The target is an LprI-like N-terminal domain-containing protein from Methylophaga, annotated as lysozyme inhibitor-like, and the sequence used here may be just one domain of it.

Target sequence: MKKIISFSLFVLFSPLAQAQSLCPMTNADAMQACLDGKLQSAIDEMVSDLTIIKQRHAENDALLKSLELSQQTWDAYRKTQCLNVYQTWQNNAQQQAVTASCAIELTRQRNQFLQDYYLK

Starting minibinder: QRVDEGLTREEAEEVARAAVSGDPSYLKYSNRQTVAALLAVRGNSSLSKEFRRAAFRPLIQLL

Folding the sequences together gives this model.
Amino acid sequence: MKKIISFSLFVLFSPLAQAQSLCPMTNADAMQACLDGKLQSAIDEMVSDLTIIKQRHAENDALLKSLELSQQTWDAYRKTQCLNVYQTWQNNAQQQAVTASCAIELTRQRNQFLQDYYLK
Amino acid sequence: QRVDEGLTREEAEEVARAAVSGDPSYLKYSNRQTVAALLAVRGNSSLSKEFRRAAFRPLIQLL
């Protein structure tokens, strides 16, 4: 009985549901404008957090170089992964919403990591 | 001043159309200006839906 419910919860996962949760508009153009804004805000927060981390550790050149490399590696991962999502959803009306959700989610996860490990 | 990064509305549309078409003339603007332009045209309901949708790919690649 309980295991059947767990499998049903697994089926409810959806990138489109994530996009709709972030931007619960009925108009598709309005939802996509909202998602564009959420992505810009997530990126701006990440840049702001990195600025603070670099200022805190300004005397530690080795750490700053390693942090920059890790950030470049992460950015390449985010862009290629979400472009793969974009291609996978080609010819789907939800392509742009799902792709934006991919980028927002990965950027929010990066922000949480930066905050937890560098800004506590 | 409705478009961030010092662009007029006309400049934002010009730069966004160049980015969508792959015309390198948009590179005379900074990445920040190009992103701001792409966001502005995507939020401008007076522009065609086709153009606003086409602006997505350069936006996601530059952000």

The site was almost entirely helical. On the target, one stretch presented the acidic D29, D36 and D44 alongside L39, Q40 and I43, another supplied R78, K79, L83 and Y86, and a third added Q96, T99 and A100. The binder met this surface mainly with its third and fourth helices.

All structures and outcomes described here were computed, and none was measured. Each variant was ranked against the parent sequence, meaning the best design up to that point.

## Variant 1: L39->I and L59->H

Let's talk about L39->I and L59->H, which together were predicted to hurt binding badly. Binder L39, in helix 3, had rested against target D36 and Q40, while L59, in helix 4, only grazed target D36. The variant could not be placed reliably on the target, and the blame could not be divided between the two changes. Neither was kept.

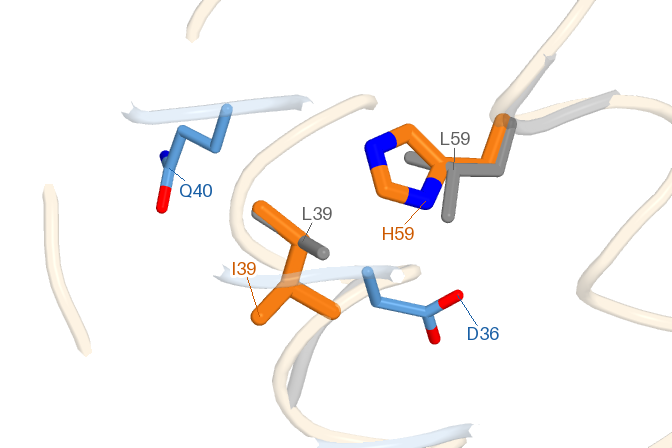
L39->I and L59->H are overlaid on the parent's pose near target D36 and Q40, with old side chains gray, new ones orange and target residues blue. Dashes in these pictures mark polar contacts in a single prediction; the discussion ignores those that don't recur across predictions.

## Variant 2: F56->I

Grafting F56->I onto the parent sequence greatly loosened its predicted grip. From helix 4, the phenylalanine ring had lain against target Y86, Q96 and T99, spanning two helices. With isoleucine, no convincing complex emerged. A shorter, branched side chain probably could not cover the same surface, despite being hydrophobic, and F56 stayed.

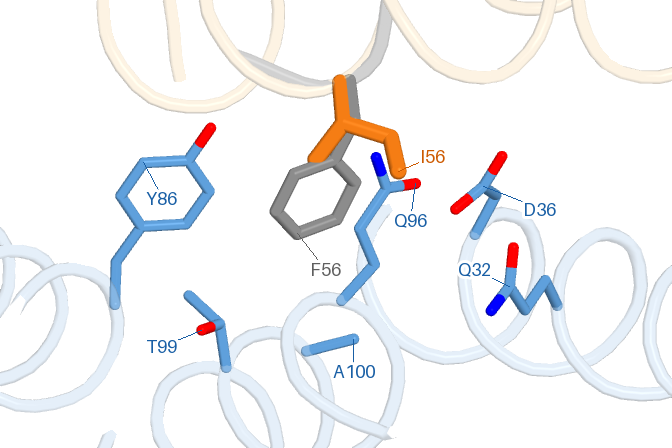
F56->I is overlaid on the parent's pose among target Y86, Q96, T99 and A100.

## Variant 3: F56->N

Within the binder, F56->N sharply decreased the predicted affinity and was discarded. Asparagine is small and polar, with little to replace the ring's packing against target Y86, Q96 and T99. That may be why the binder's position again became uncertain.

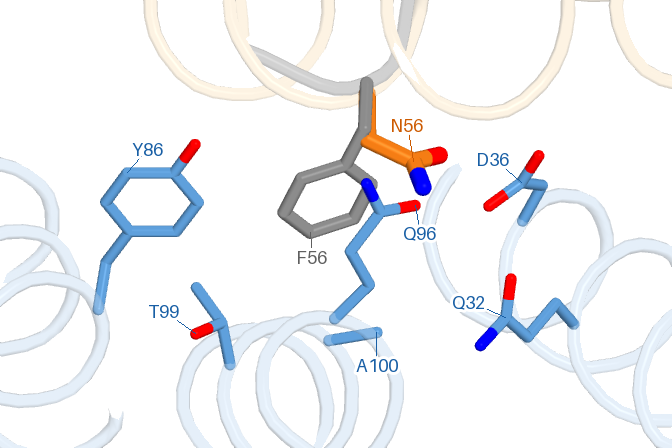
F56->N is superimposed on the parent's pose beside target Y86, Q96 and T99.

## Variant 4: D4->R

Binding was computed for D4->R, which helped. The aspartate, on the binder's first strand, had made no consistent contact with the target. Arginine reached across to pack against target Q40 and form a salt bridge with D44. A long, positive side chain plausibly suited this acidic edge better than a short, negative one, and R4 entered the parent sequence.

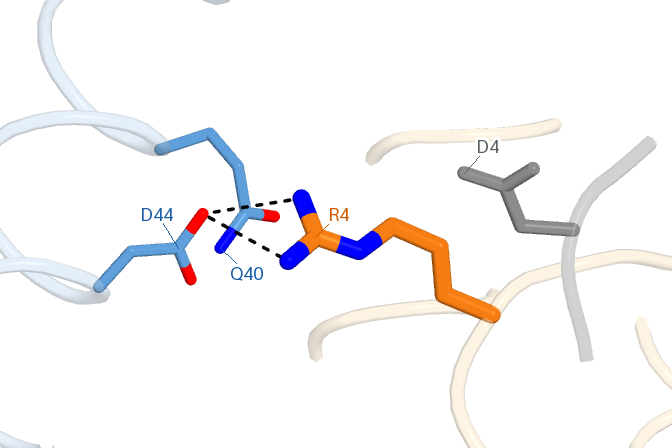
D4->R is shown with target Q40 and D44.

## Variant 5: L39->V

If L39->V were made in the binder, the prediction was that binding would suffer. Leucine had touched both D36 and Q40 of the target, whereas valine reached only D36. Elsewhere, binder R42 gained packing on target D36 and R52 a salt bridge to D29, while F56 lost target A100. The shorter reach was the likely cost, and leucine was retained.

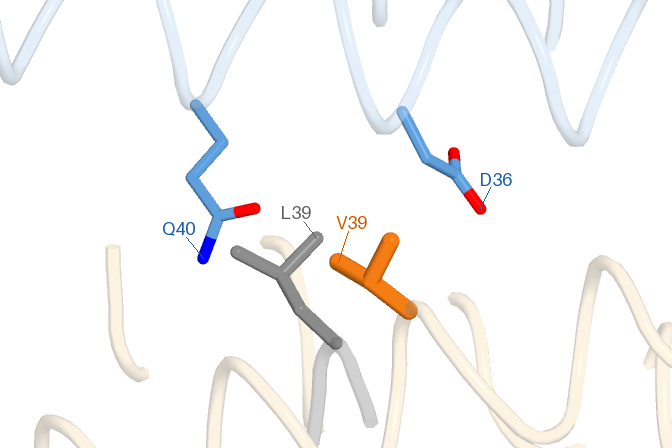
Binder L39->V is shown facing target D36 and Q40.

## Variant 6: Q61->L

Consider Q61->L, which left predicted binding about the same. Glutamine at this helix 4 position already leaned on target L83, and leucine did likewise. Making the contact more hydrophobic brought no evident advantage, so the parent sequence kept Q61.

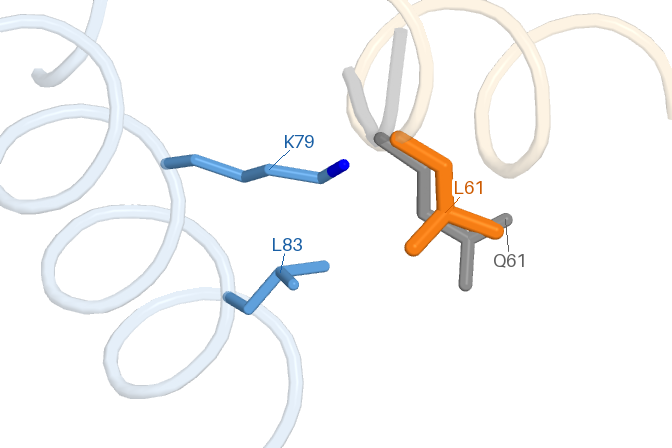
Q61->L is shown next to target K79 and L83.

## Variant 7: L62->W

Putting L62->W into the parent sequence loosened its modelled grip. Leucine, at the end of helix 4, had only brushed target K79, and the much larger tryptophan merely skimmed R78 and K79. Binder I60 actually gained a backbone hydrogen bond to target R78 and packing against C82 and L83, so the contacts did not explain the decline. The change was dropped.

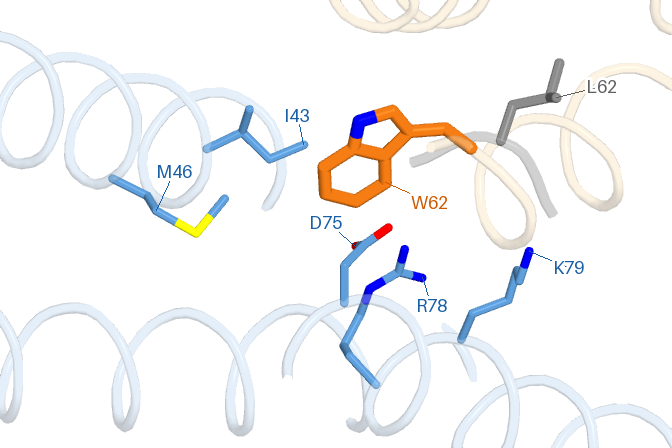
L62->W is shown near target D75, R78 and K79.

## Variant 8: F56->S

The F56->S change greatly reduced the binder's computed affinity. In the current parent sequence, the ring contacted target Y86, Q96, T99 and A100, but with serine there was no dependable bound arrangement. So small a side chain would presumably leave that patch uncovered, and it was not adopted.

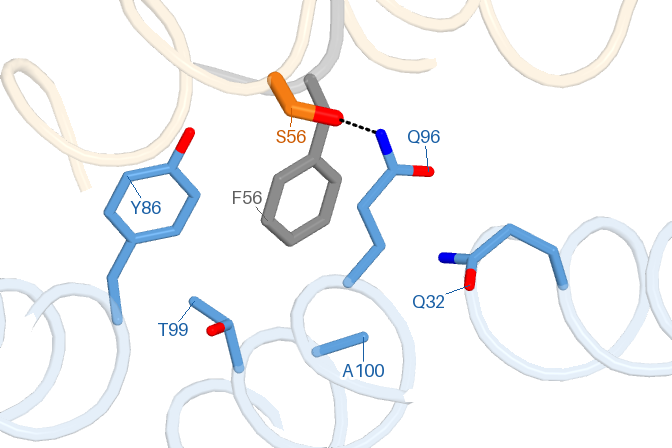
F56->S is shown among target Y86, Q96, T99 and A100.

## Variant 9: F56->R

Binding was modelled for F56->R, which hurt it severely. The ring's fit against target Y86, Q96, T99 and A100 gave way to a complex too uncertain to interpret. Arginine has plenty of length, but it is flexible and charged, suggesting that size alone did not satisfy this position. Phenylalanine remained.

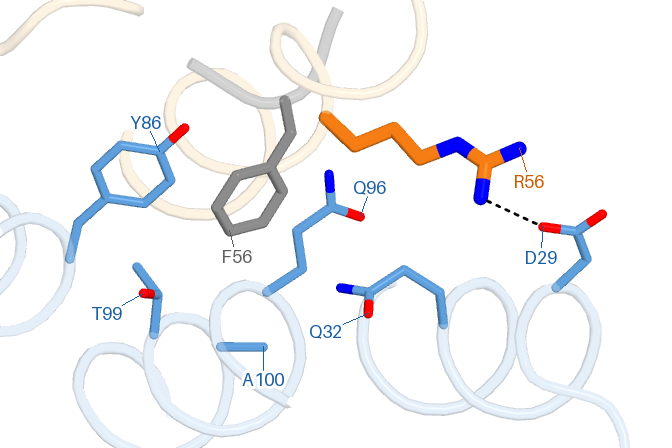
F56->R is shown with target D29, Q32, Y86, Q96, T99 and A100.

## Variant 10: R57->L

With R57->L in place, binding was expected to improve. Both side chains packed from helix 4 against target Y86, but leucine offered the aromatic ring a compact hydrocarbon surface without a charge, which may have been the advantage. Binder R4 also gained a hydrogen bond to target Q40, while I60 and L63 picked up packing on target L83 and R78, respectively. L57 was carried forward.

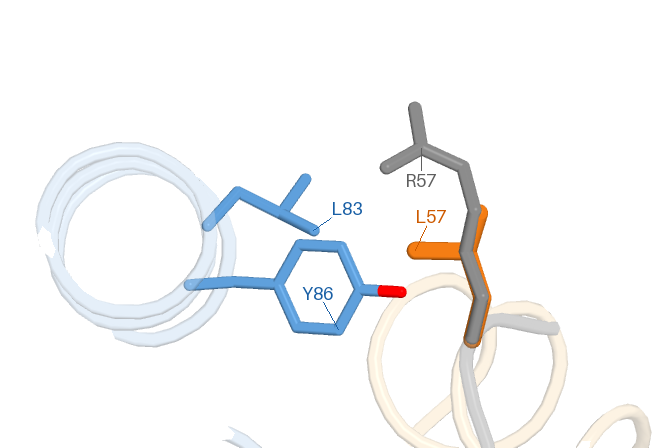
R57->L is shown beside target L83 and Y86.

## Variant 11: R42->N

Take R42->N, which was predicted to damage binding heavily. From helix 3, arginine had linked two target helices through a salt bridge to D36 and a hydrogen bond to Q96. The asparagine variant found no trustworthy placement. Neutral and much shorter, it probably could not make the same connection, so R42 was preserved.

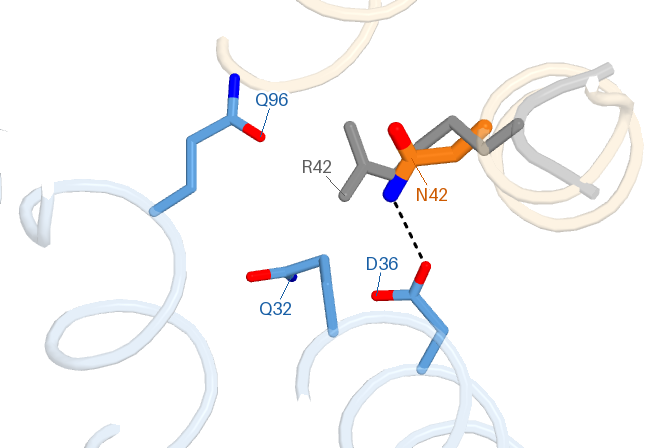
R42->N is shown with target Q32, D36 and Q96.

## Variant 12: F56->H

Grafting F56->H onto the parent sequence weakened its predicted hold drastically, and the change was rejected. Histidine kept an aromatic ring where phenylalanine had met target Y86, Q96, T99 and A100, yet gave no well-defined complex. Its ring is smaller and more polar. Taken with isoleucine, asparagine, serine and arginine, this suggested that the patch needed size, flatness and hydrophobicity together.

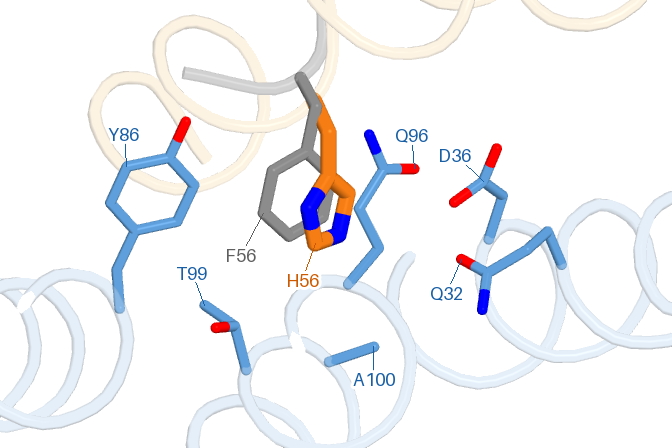
F56->H is shown amid target Y86, Q96, T99 and A100.

## Variant 13: L63->R

At the binder's C-terminus, L63->R lowered the predicted affinity by a large margin. Leucine had packed against target L39, I43 and R78, with a backbone hydrogen bond to R78. Arginine kept that bond, lay along target L39, Q40 and I43, and hydrogen bonded to Q40 and the backbone of D36.

Meanwhile, binder R4 lost its hold on target Q40 and D44, although R42 gained packing on target D36 and R52 a salt bridge to D29. The new arginine may have competed with R4 for Q40 while bringing charge onto a partly hydrophobic patch. It was not kept.

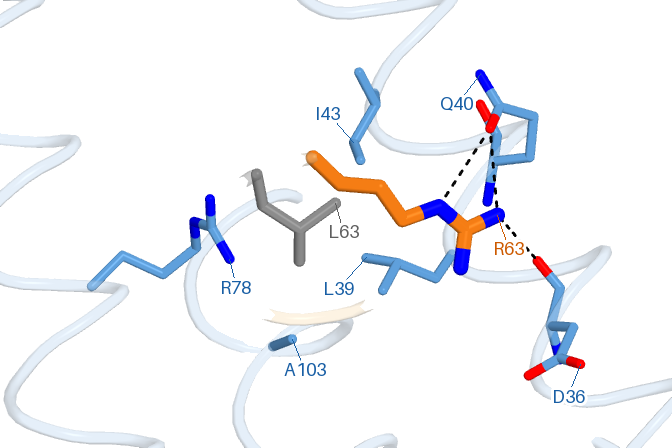
L63->R is shown against target D36, L39, Q40, I43 and R78.

## Variant 14: I60->L

Binding was computed for I60->L, which neither helped nor hurt appreciably. Isoleucine in helix 4 had contacted target L83 and T99, and leucine kept only T99. Binder R4 again let go of target Q40 and D44, while R42 and L59 gained packing on target D36 and R52 formed a salt bridge to D29. These shifts may have roughly cancelled, and the parent sequence retained I60.

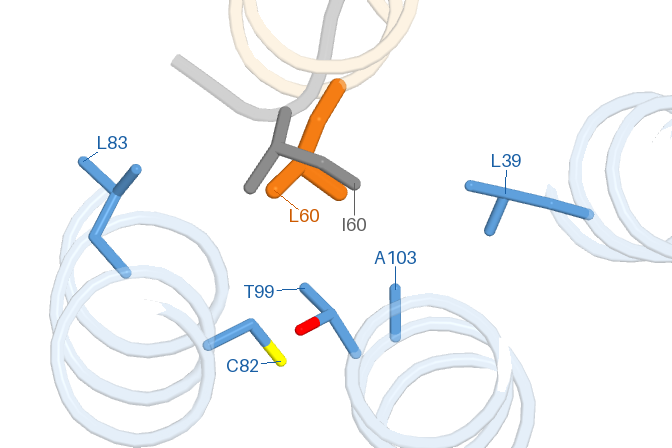
I60->L is shown with target C82, L83, T99 and A103.

## Variant 15: L63->S

If L63->S were made, the calculations indicated, binding would improve. Serine gave up leucine's packing on target L39, I43 and R78, and made a hydrogen bond to R78 in place of the earlier backbone one. Binder R32 and L59 gained packing on target V47 and L39, respectively, while I60 lost target L83. A small polar terminus perhaps let neighbouring residues settle in a way that neither leucine nor arginine allowed. S63 joined the parent sequence.

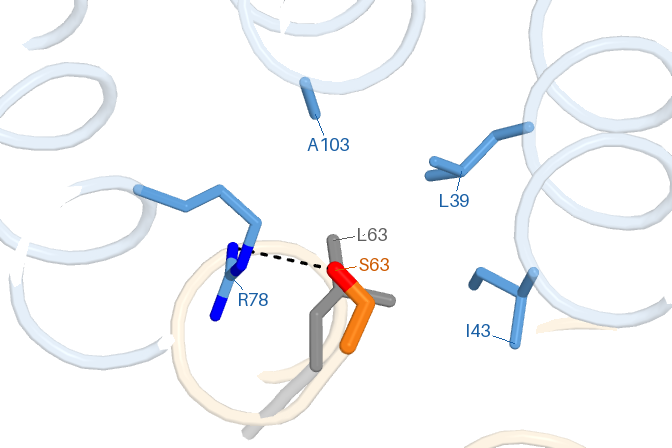
L63->S is shown near target L39, I43 and R78.

## Variant 16: R53->Y

Now for R53->Y, which made predicted binding much worse. Arginine in helix 4 had made a backbone hydrogen bond to target Q96, and tyrosine preserved it while adding packing on the same residue. The only contact lost was between binder R32 and target V47, which hardly accounted for so large a drop. R53 stayed.

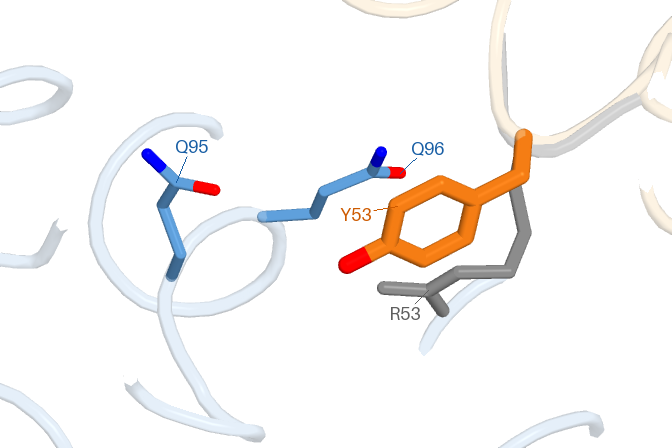
R53->Y is shown beside target Q95 and Q96.

## Variant 17: L39->F and K49->R

Adding L39->F and K49->R to the parent sequence tightened its modelled grip. Phenylalanine kept leucine's contacts with target D36 and Q40 and extended to the target's own L39 and I43. Arginine at binder position 49 maintained lysine's salt bridge to target D29. Binder R53 and I60 gained packing on target Q96 and L83, while R32 and L59 lost theirs on target V47 and L39.

The ring's wider hydrophobic coverage was an appealing explanation, but neither change was tested alone, so the credit belonged to the pair. Both were kept.

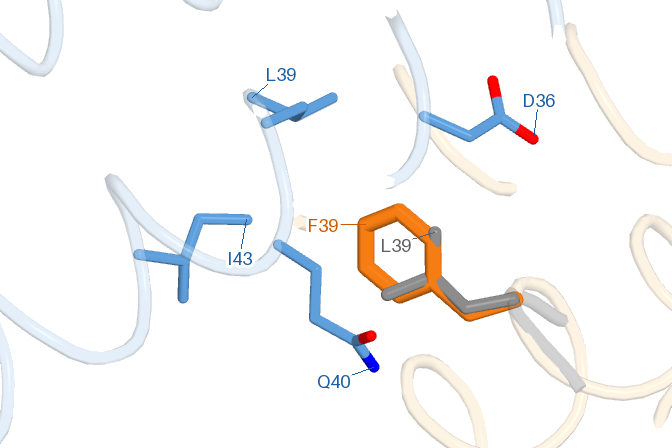
Binder L39->F is shown against target D36, L39, Q40 and I43.

## Variant 18: L57->V

Within the binder, L57->V left the predicted affinity essentially unaltered. Valine packed against target Y86 as leucine had, suggesting that a smaller aliphatic side chain was enough for this contact. The parent sequence kept L57.

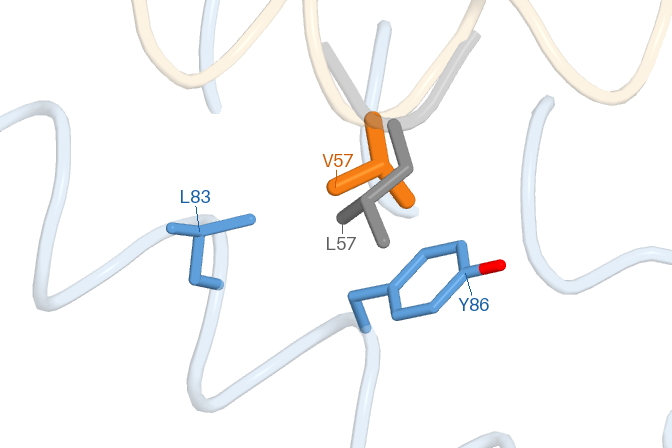
L57->V is shown with target L83 and Y86.

## What this target wants from a binder

The best design was variant 17, which carried D4->R, L39->F, K49->R, R57->L and L63->S. Its interface was confidently modelled, and its predicted binding was far better than that of the starting design.

Final sequence: QRVREGLTREEAEEVARAAVSGDPSYLKYSNRQTVAALFAVRGNSSLSREFRRAAFLPLIQLS

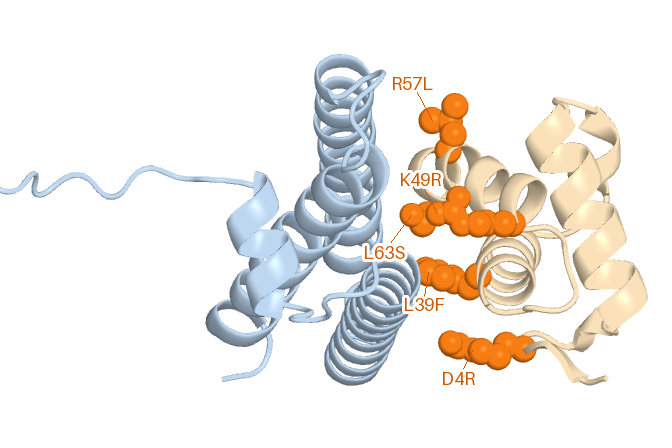
The final complex is shown with the target pale blue, the binder pale orange and the side chains that differ from the start as orange spheres.

The predictions favored a hydrophobic centre built on binder F56, lying against target Y86, Q96, T99 and A100. Every replacement tried there was heavily penalized, although the larger aromatics went untested. Around it, they favored leucine or valine at 57 against target Y86, and accepted isoleucine or leucine at 60 against T99 and glutamine or leucine at 61 against L83. Binder position 39 appeared to need hydrophobic reach, since valine fell short of leucine and phenylalanine did well in company with R49.

Along the target's acidic helix, the predictions favored long, positive side chains, with binder R4 paired to target D44, R42 to D36 and R49 to D29. R42 also reached target Q96, and asparagine was a very poor substitute. At the C-terminus, near target R78, a small polar serine was preferred to leucine.

Besides replacing F56 or shortening R42, the changes the predictions warned against were valine at 39, the pairing of isoleucine at 39 with histidine at 59, tyrosine at 53, tryptophan at 62 and arginine at 63. The last three all made new contacts and still ranked lower, so added contacts alone were a poor guide to predicted binding.